Swapping side chains in a minibinder against a Mytilus C1q domain-containing protein

The target was a C1q domain-containing protein from Mytilus, possibly just one domain of it: MPAFTASLSSAQNINANDVVTFDKVWTKNGNHYDPNTGIFQAPREGLYHVSTTVMSASGKNVFVHIWQNENKTVALYPGPGYSEATANMVLHLKKGDKVTVRGGDNPDLFSSSENYCLFSAYLIA

The starting design was a 67-residue minibinder: EVLRRIRDGDLVAVVTRNGDEYSATVPYRIGNEVFAVRLDVTGETDEEIEELAHEAIRILRELIAAR

Folding the sequences together gives this model.
């Protein structure tokens, strides 16, 4: 069963539309998430649970989207002051579909060794 | 693009078409938590599309209940 969970080990300040790279891989089955690119690529067609949590820095909100291929799905934009937002999705993915978290207008994510930001997906059926 | 909206209680599935594929998408936001389900089928009848939409809603309710 394709699966992964990864986190950000430190703050990541990126440009709008750049992919967030969740660099610390906690758990995986298969090599379908690449921590160097931040891309999860579905190895089989099916229903996937996809989730992510992001946290804002002290002085500004953070704004990101979850993307399927080159299309935005949902946005997360917690307010300033170390605020968290979480998405939980069930998506039908085709083989080869890519799921990423990408920056919006305010793409400065806060994290640390406490792993405040998470990205996870697994095949349900 | 948007063919119809199918309501079941407080949730609405948005049915869209892209070529011969149909999608039922059910979004839900409460506070800083976002939930969404998207299911796809190819070449379906109107009855099958309605069933897809209600299945997407059912799955979303399970996601919310598992909180």
């Amino acid at each position: 069963m394709p699966a992964f969970t990864a986190s950000l080990s430190s703050a990541q300040n990126i440009n709008a539309n750049d992919v967030v790279t969740f660099d610390k891989v906690w758990t995986k089955n298969g090599n379908h998430y690449d921590p160097n690119t931040g891309i999860f690529q579905a190895p089989r067609e099916g229903l996937y649970h996809v989730s992510t949590t992001v946290m804002s820095a002290s002085g500004k909100n953070v704004f990101v989207h979850i993307w399927q291929n080159e299309n935005k799905t949902v946005a997360l934009y917690p307010g300033p002051g170390y605020s968290e937002a979480t998405a939980n999705m069930v998506l039908h993915l085709k083989k080869g579909d890519k799921v990423t978290v990408r920056g919006g207008d305010n793409p400065d994510l806060f994290s640390s060794s406490e792993n405040y930001c998470l990205f996870s997906a697994y095949l349900i059926a | 693009e948007v063919l119809r909206r199918i309501r079941d209680g407080d949730l609405v599935a948005v049915v869209t078409r892209n070529g011969d594929e149909y999608s039922a998408t059910v979004p839900y936001r409460i506070g800083n938590e976002v939930f969404a389900v998207r299911l796809d089928v190819t070449g379906e009848t109107d009855e099958e599309i309605e069933e897809l939409a209600h299945e997407a809603i059912r799955i979303l309710r399970e996601l919310i209940a598992a909180r």

All structures and binding effects here are model predictions, and experiments might show something different.

The first mutant was A36W + R38L. Both positions lay on the binder's fourth strand, which paired backbone to backbone with a target strand: A36 with N88 and V90, and R38 with V90 and H92. A36 also rested against the target's M89. Introduced into this binder, the pair was a predicted setback for binding. The model could not place the mutant with confidence. Tryptophan may have been too bulky for a site so close to the paired backbones, though the leucine could have contributed.

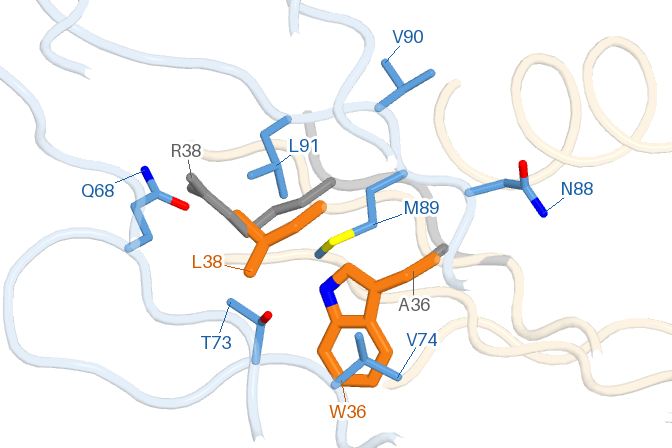
A36W + R38L near the target's Q68, M89 and V90, with old side chains in gray, new ones in orange and target residues in blue. In every panel, a dashed line is a polar contact in that particular model; only those that persist from model to model count as bonds in the text.

R38L + L63Q combined the same arginine swap with one in the binder's helix, where L63 leaned on the target's V90. This variant was predicted to bind less tightly than the parent, here still the starting design. Again no reliable complex emerged. A polar glutamine would be a poor partner for valine, but the loss could have come from either swap.

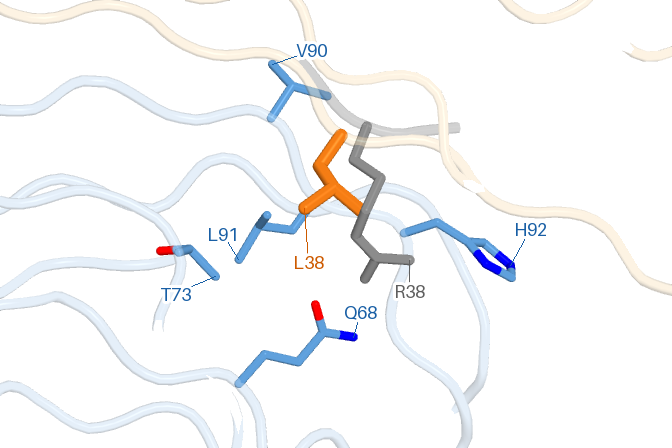
R38L beside the target's Q68, V90 and H92.

T25L changed a threonine on the binder's third strand that had no steady contact with the target. Under T25L, the modelled interface became much stronger, and this mutant became the parent. L25 settled against the target's T73, probably because the longer, greasier side chain could reach and cover that threonine's methyl group. Elsewhere, the binder's R38 gained contact with the target's Q68, and its D40 formed a salt bridge with K94. Its N32 lost a hydrogen bond to the target's E84, and its V34 came away from L76.

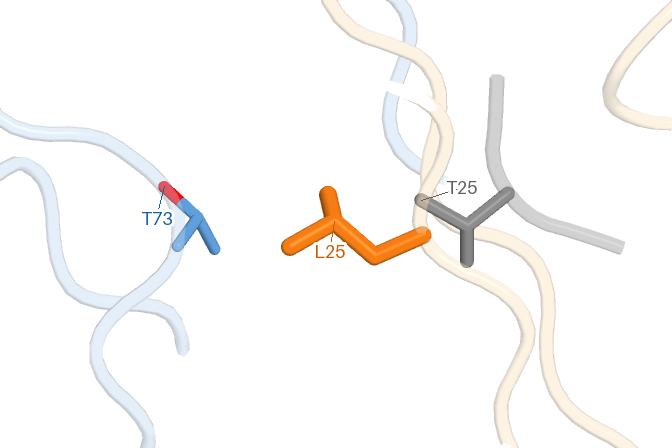
T25L and the target's T73.

L25T + V34I removed that leucine from T73 and enlarged V34, a fourth-strand residue that touched the target's V74 and A87 and paired with the backbone of T86 and N88. Computationally, this mutant bound far less favorably than the parent. I34 kept the valine's contacts and added the target's L76, but T25 had no steady partner, and the binder's D40 lost its bonds to H92 and K94. Undoing the leucine plausibly explained much of the drop.

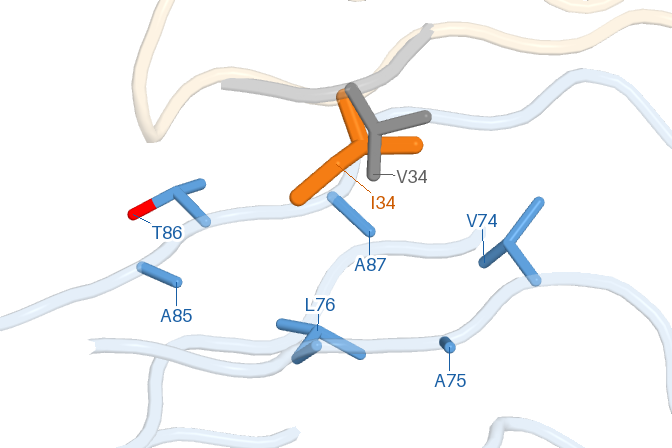
V34I among the target's V74, L76 and A87.

A36F + R38N replaced the alanine resting on the target's M89 and the arginine that now lay against Q68 and hydrogen-bonded to it. Once these swaps were introduced, the predicted interaction weakened sharply. The backbone pairing survived, and F36 touched the target's T73, V74, M89 and L91. However, the binder's L25 lost T73, and the shorter N38 no longer reached Q68. The ring seemed to win its contacts at the leucine's expense.

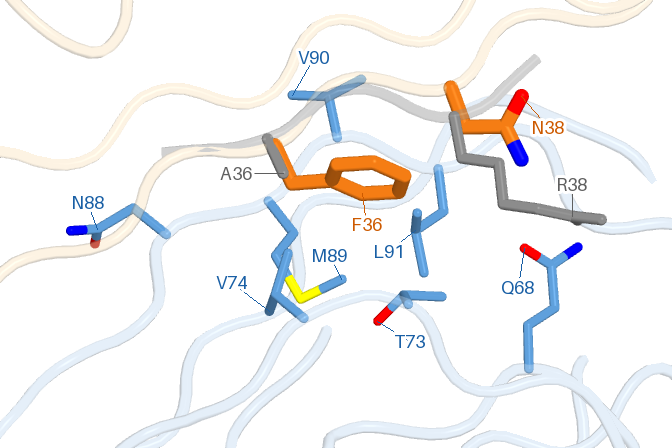
A36F + R38N with the target's Q68, T73, V74, M89 and L91.

R38E + L39W reversed the charge of the binder's partner for Q68 and enlarged its neighbor L39, which only grazed the target's L47 and H92. By the prediction, the pair was likely a major setback. No dependable binding arrangement was found. Glutamate may have been unable to stand in for arginine's long, hydrogen-bond-donating side chain, or tryptophan may not have fit.

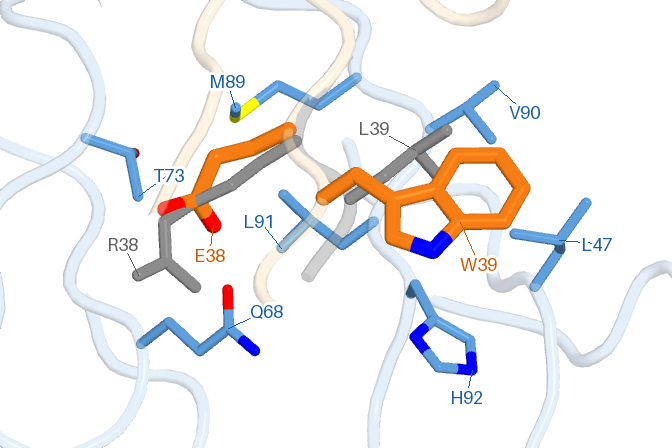
R38E + L39W near the target's L47, Q68 and H92.

E33F + V34T altered the start of the fourth strand, where E33 brushed the target's T86 and N88, and V34 lay against V74 and A87. In this binder, the combination was a large setback for predicted binding, and the mutant's position on the target was left uncertain. Threonine has roughly valine's shape, but its hydroxyl would face a nonpolar patch. That was one possible cost, inseparable here from the phenylalanine's effect.

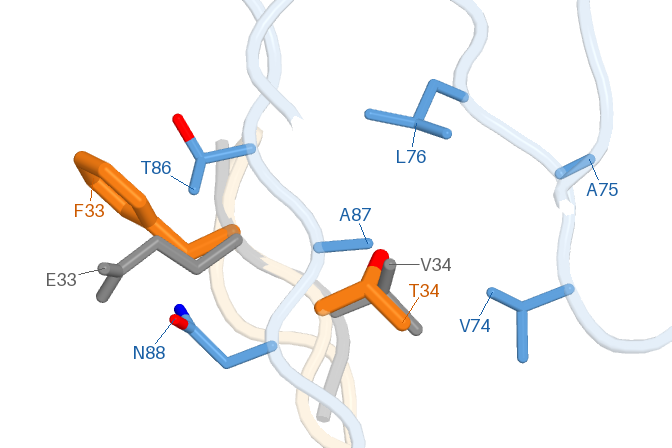
E33F + V34T near the target's V74, T86, A87 and N88.

A36G + D40T removed the methyl group that touched the target's M89, along with the aspartate that hydrogen-bonded to H92 and formed a salt bridge with K94. This variant was expected to bind about as tightly as the parent, which stayed in place. G36 kept its backbone pairing but lost M89, as did the binder's L63. T40 bonded to H92 through its backbone, without the salt bridge. Either the lost contacts mattered little or the changes offset each other.

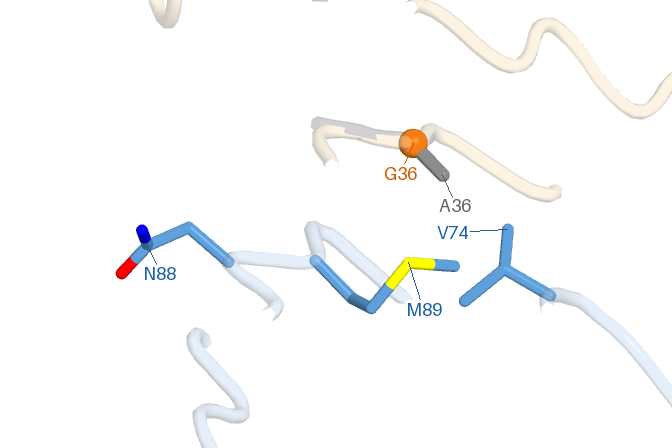
A36G beside the target's V74, N88 and M89.

V34F + I59V enlarged the valine facing the target's V74 and A87 and shortened a helix residue that rested on V90. Under these swaps, the interface was predicted to become much weaker. The model did not settle on a trustworthy complex. A rigid ring might have crowded the paired strands, while the shorter side chain might have covered V90 less well.

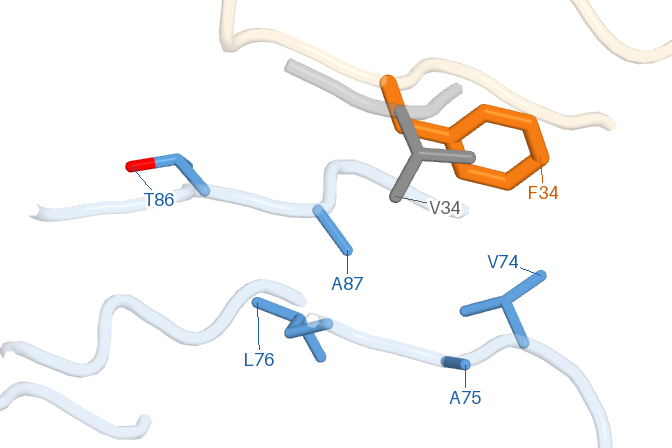
V34F among the target's V74, L76 and A87.

A36L + L39F added bulk at the alanine beside the target's M89 and at the leucine skimming L47 and H92. Computationally, the binder carrying both swaps bound much less favorably than the parent. It could not be placed with any certainty, so there were no new contacts to read. As with the earlier enlargements along this strand, crowding was a reasonable guess.

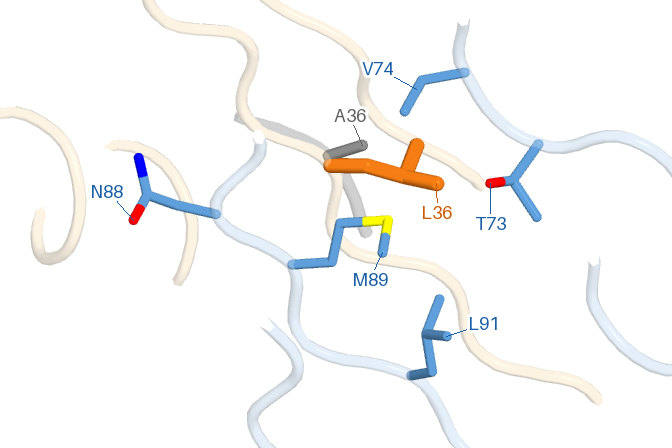
A36L near the target's T73, V74, M89 and L91.

E1M + D40T changed the binder's first residue, which had no steady target contact, and the aspartate bonded to the target's H92 and K94. With both introduced, the modelled interaction strengthened, and this mutant became the parent. T40 gave up the salt bridge but hydrogen-bonded to H92 through both backbone and side chain, while M1 stayed clear of the target. Threonine suits a strand better than aspartate does, which may have helped. Still, D40T had been part of a neutral pair earlier, and neither swap was tested alone.

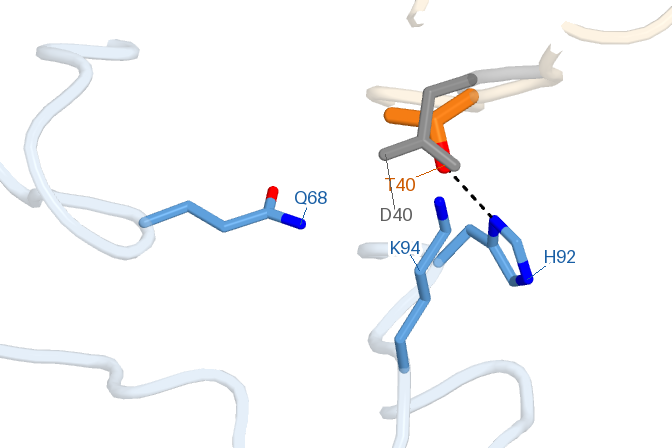
D40T with the target's Q68, H92 and K94.

E21F + E33P replaced a third-strand glutamate that formed a salt bridge with the target's K94, and the glutamate lightly touching T86 and N88. The model rated the pair a likely major setback and gave no convincing placement for it. Phenylalanine cannot form a salt bridge, and proline, which lacks a backbone NH, could have distorted the binder's strand just where pairing with the target began.

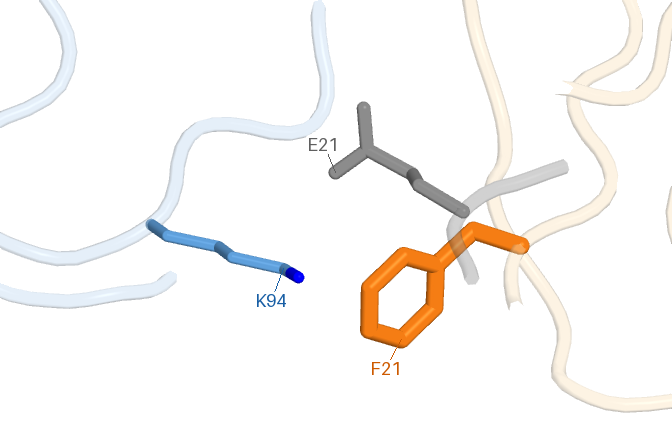
E21F laid onto the parent's pose, next to the target's K94.

A36L then came alone, replacing the alanine that touched the target's M89 and paired with N88 and V90. Introduced into this binder, it was a setback for computed binding. L36 kept those contacts and added the target's T73 and V74. Meanwhile the binder's L25 lost T73, its V34 traded A87 for L76, and its T40 lost the backbone bond to H92. As with phenylalanine, a larger side chain here appeared to disturb its neighbors by more than its new contacts were worth.

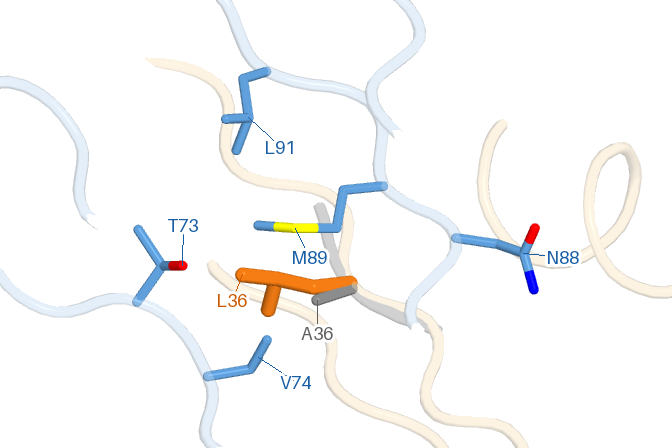
A36L among the target's T73, V74, N88 and M89.

E33K reversed the charge of the glutamate at the fringe of the target's T86 and N88. The variant was predicted to bind less tightly than the parent. K33 made only glancing contact with T86, and farther along the strand the binder's T40 lost its side-chain bond to H92. The local contacts did not explain the decline.

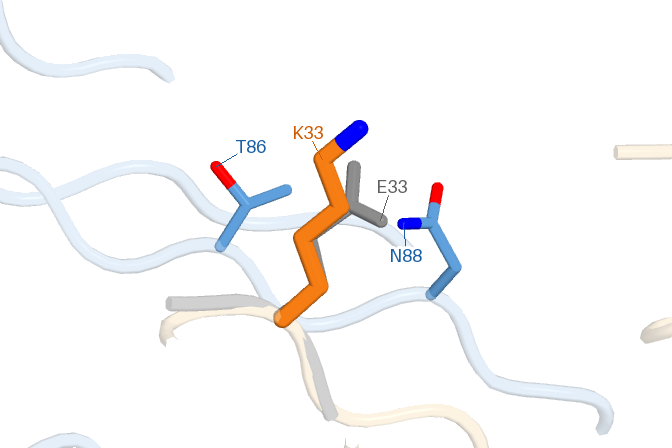
E33K beside the target's T86 and N88.

E21Y + I59V changed the salt-bridge partner of the target's K94 and the helix isoleucine on V90. Under this pair, the modelled interface became weaker. Y21 hydrogen-bonded to the target's N71 instead, and V59 still reached V90. A neutral hydrogen bond may have been a poor trade for the salt bridge, although the smaller valine could also have cost something.

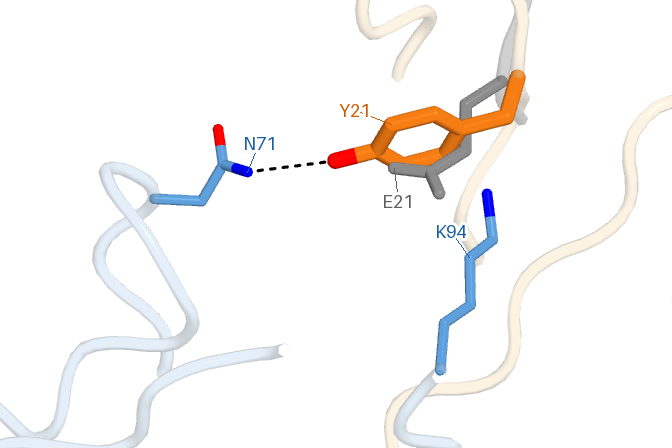
E21Y with the target's N71 and K94.

V34I + I59T lengthened the valine on the target's V74 and A87 and put a polar residue in place of the isoleucine on V90. Computationally, this mutant bound unfavorably compared with the parent. I34 again added the target's L76, and T59 remained against V90. A hydroxyl beside that nonpolar side chain was a plausible penalty, but V34I had now appeared in two losing pairs and could not be cleared.

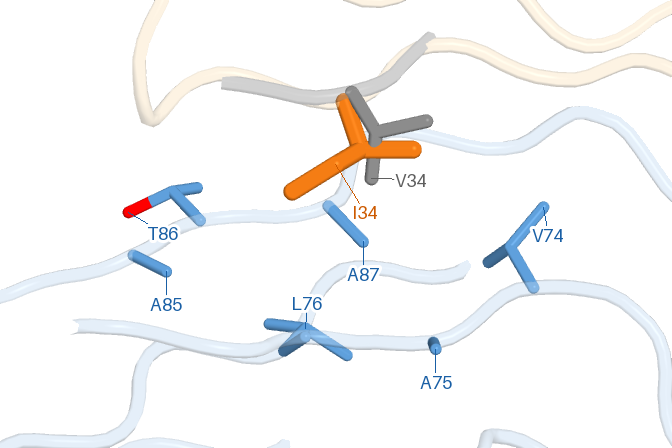
V34I near the target's V74, L76, A85 and A87.

L39A trimmed the fourth-strand leucine that made only marginal contact with the target's L47 and H92. Once it was introduced, the predicted interaction weakened. A39 still grazed H92 but no longer reached L47. So faint a contact seemed a thin explanation, and the leucine may also have supported the binder's own fold.

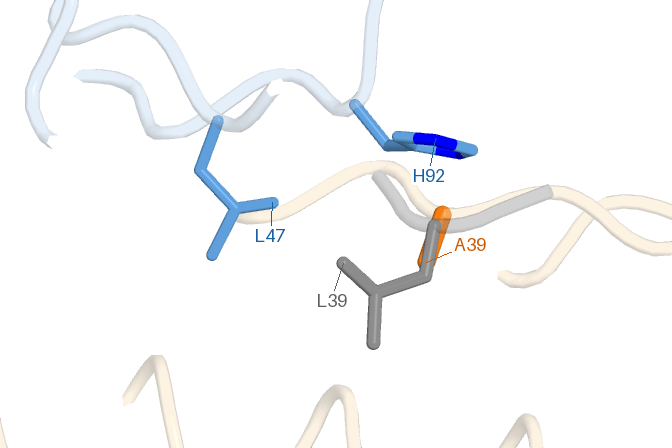
L39A with the target's L47 and H92.

P27S + A36G replaced a third-strand proline that just brushed the target's V74, and the alanine against M89. According to the model, the pair was likely an improvement, and it was kept. S27 stayed at the edge of V74, and G36 held its backbone pairing with N88 and V90. Both G36 and the binder's L63 lost M89, while its R38 gained the target's N71. Removing the proline may have relaxed the third strand, and glycine may have let the binder sit closer, but neither swap was isolated.

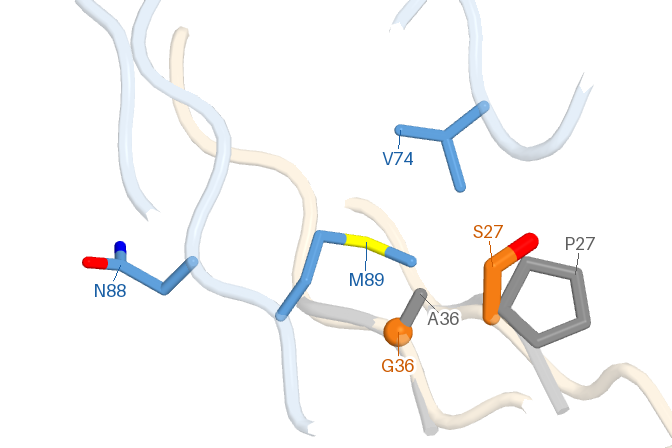
P27S + A36G near the target's V74, N88 and M89.

That mutant was the best design overall, with a confidently modelled interface and far better predicted binding than the start. It carried E1M + T25L + P27S + A36G + D40T: MVLRRIRDGDLVAVVTRNGDEYSALVSYRIGNEVFGVRLTVTGETDEEIEELAHEAIRILRELIAAR

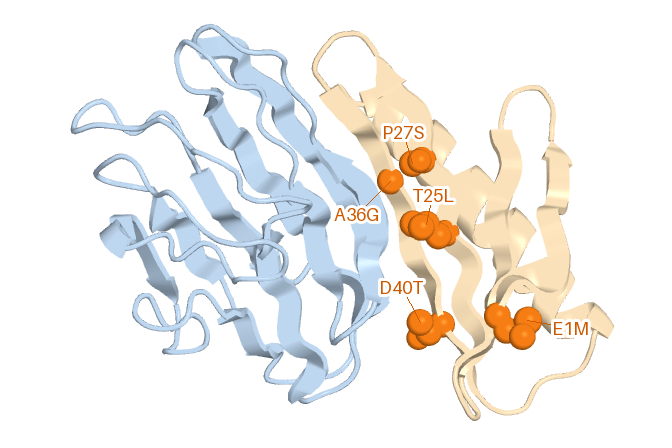
The whole final complex, with the target in pale blue, the binder in pale orange and side chains that differ from the start as orange spheres.

For this target, the predictions favored a binder strand paired with the backbone from T86 to H92, using binder positions 32, 34, 36, 38 and 40. Around it they favored moderate nonpolar side chains: L25 on the target's T73, which was the clearest single gain, V34 on V74 and A87, and I59 and L63 on V90. Position 36 did best as alanine or glycine, and position 39 as leucine. In the best design, the binder's F35 also lay against the target's N88.

The favored polar contacts ran from the binder's R38 to the target's Q68, from T40 to H92, from E21 and T42 to K94, and from R29 and N32 to the backbone of A75 and E84, respectively. The predictions argued against bulk at binder position 36, alanine at 39 and lysine at 33. Aromatic rings at 34 or 39, polar residues facing the target's V90, and replacements for the binder's E21, V34 or R38 also fared poorly, though only ever in combination with other swaps.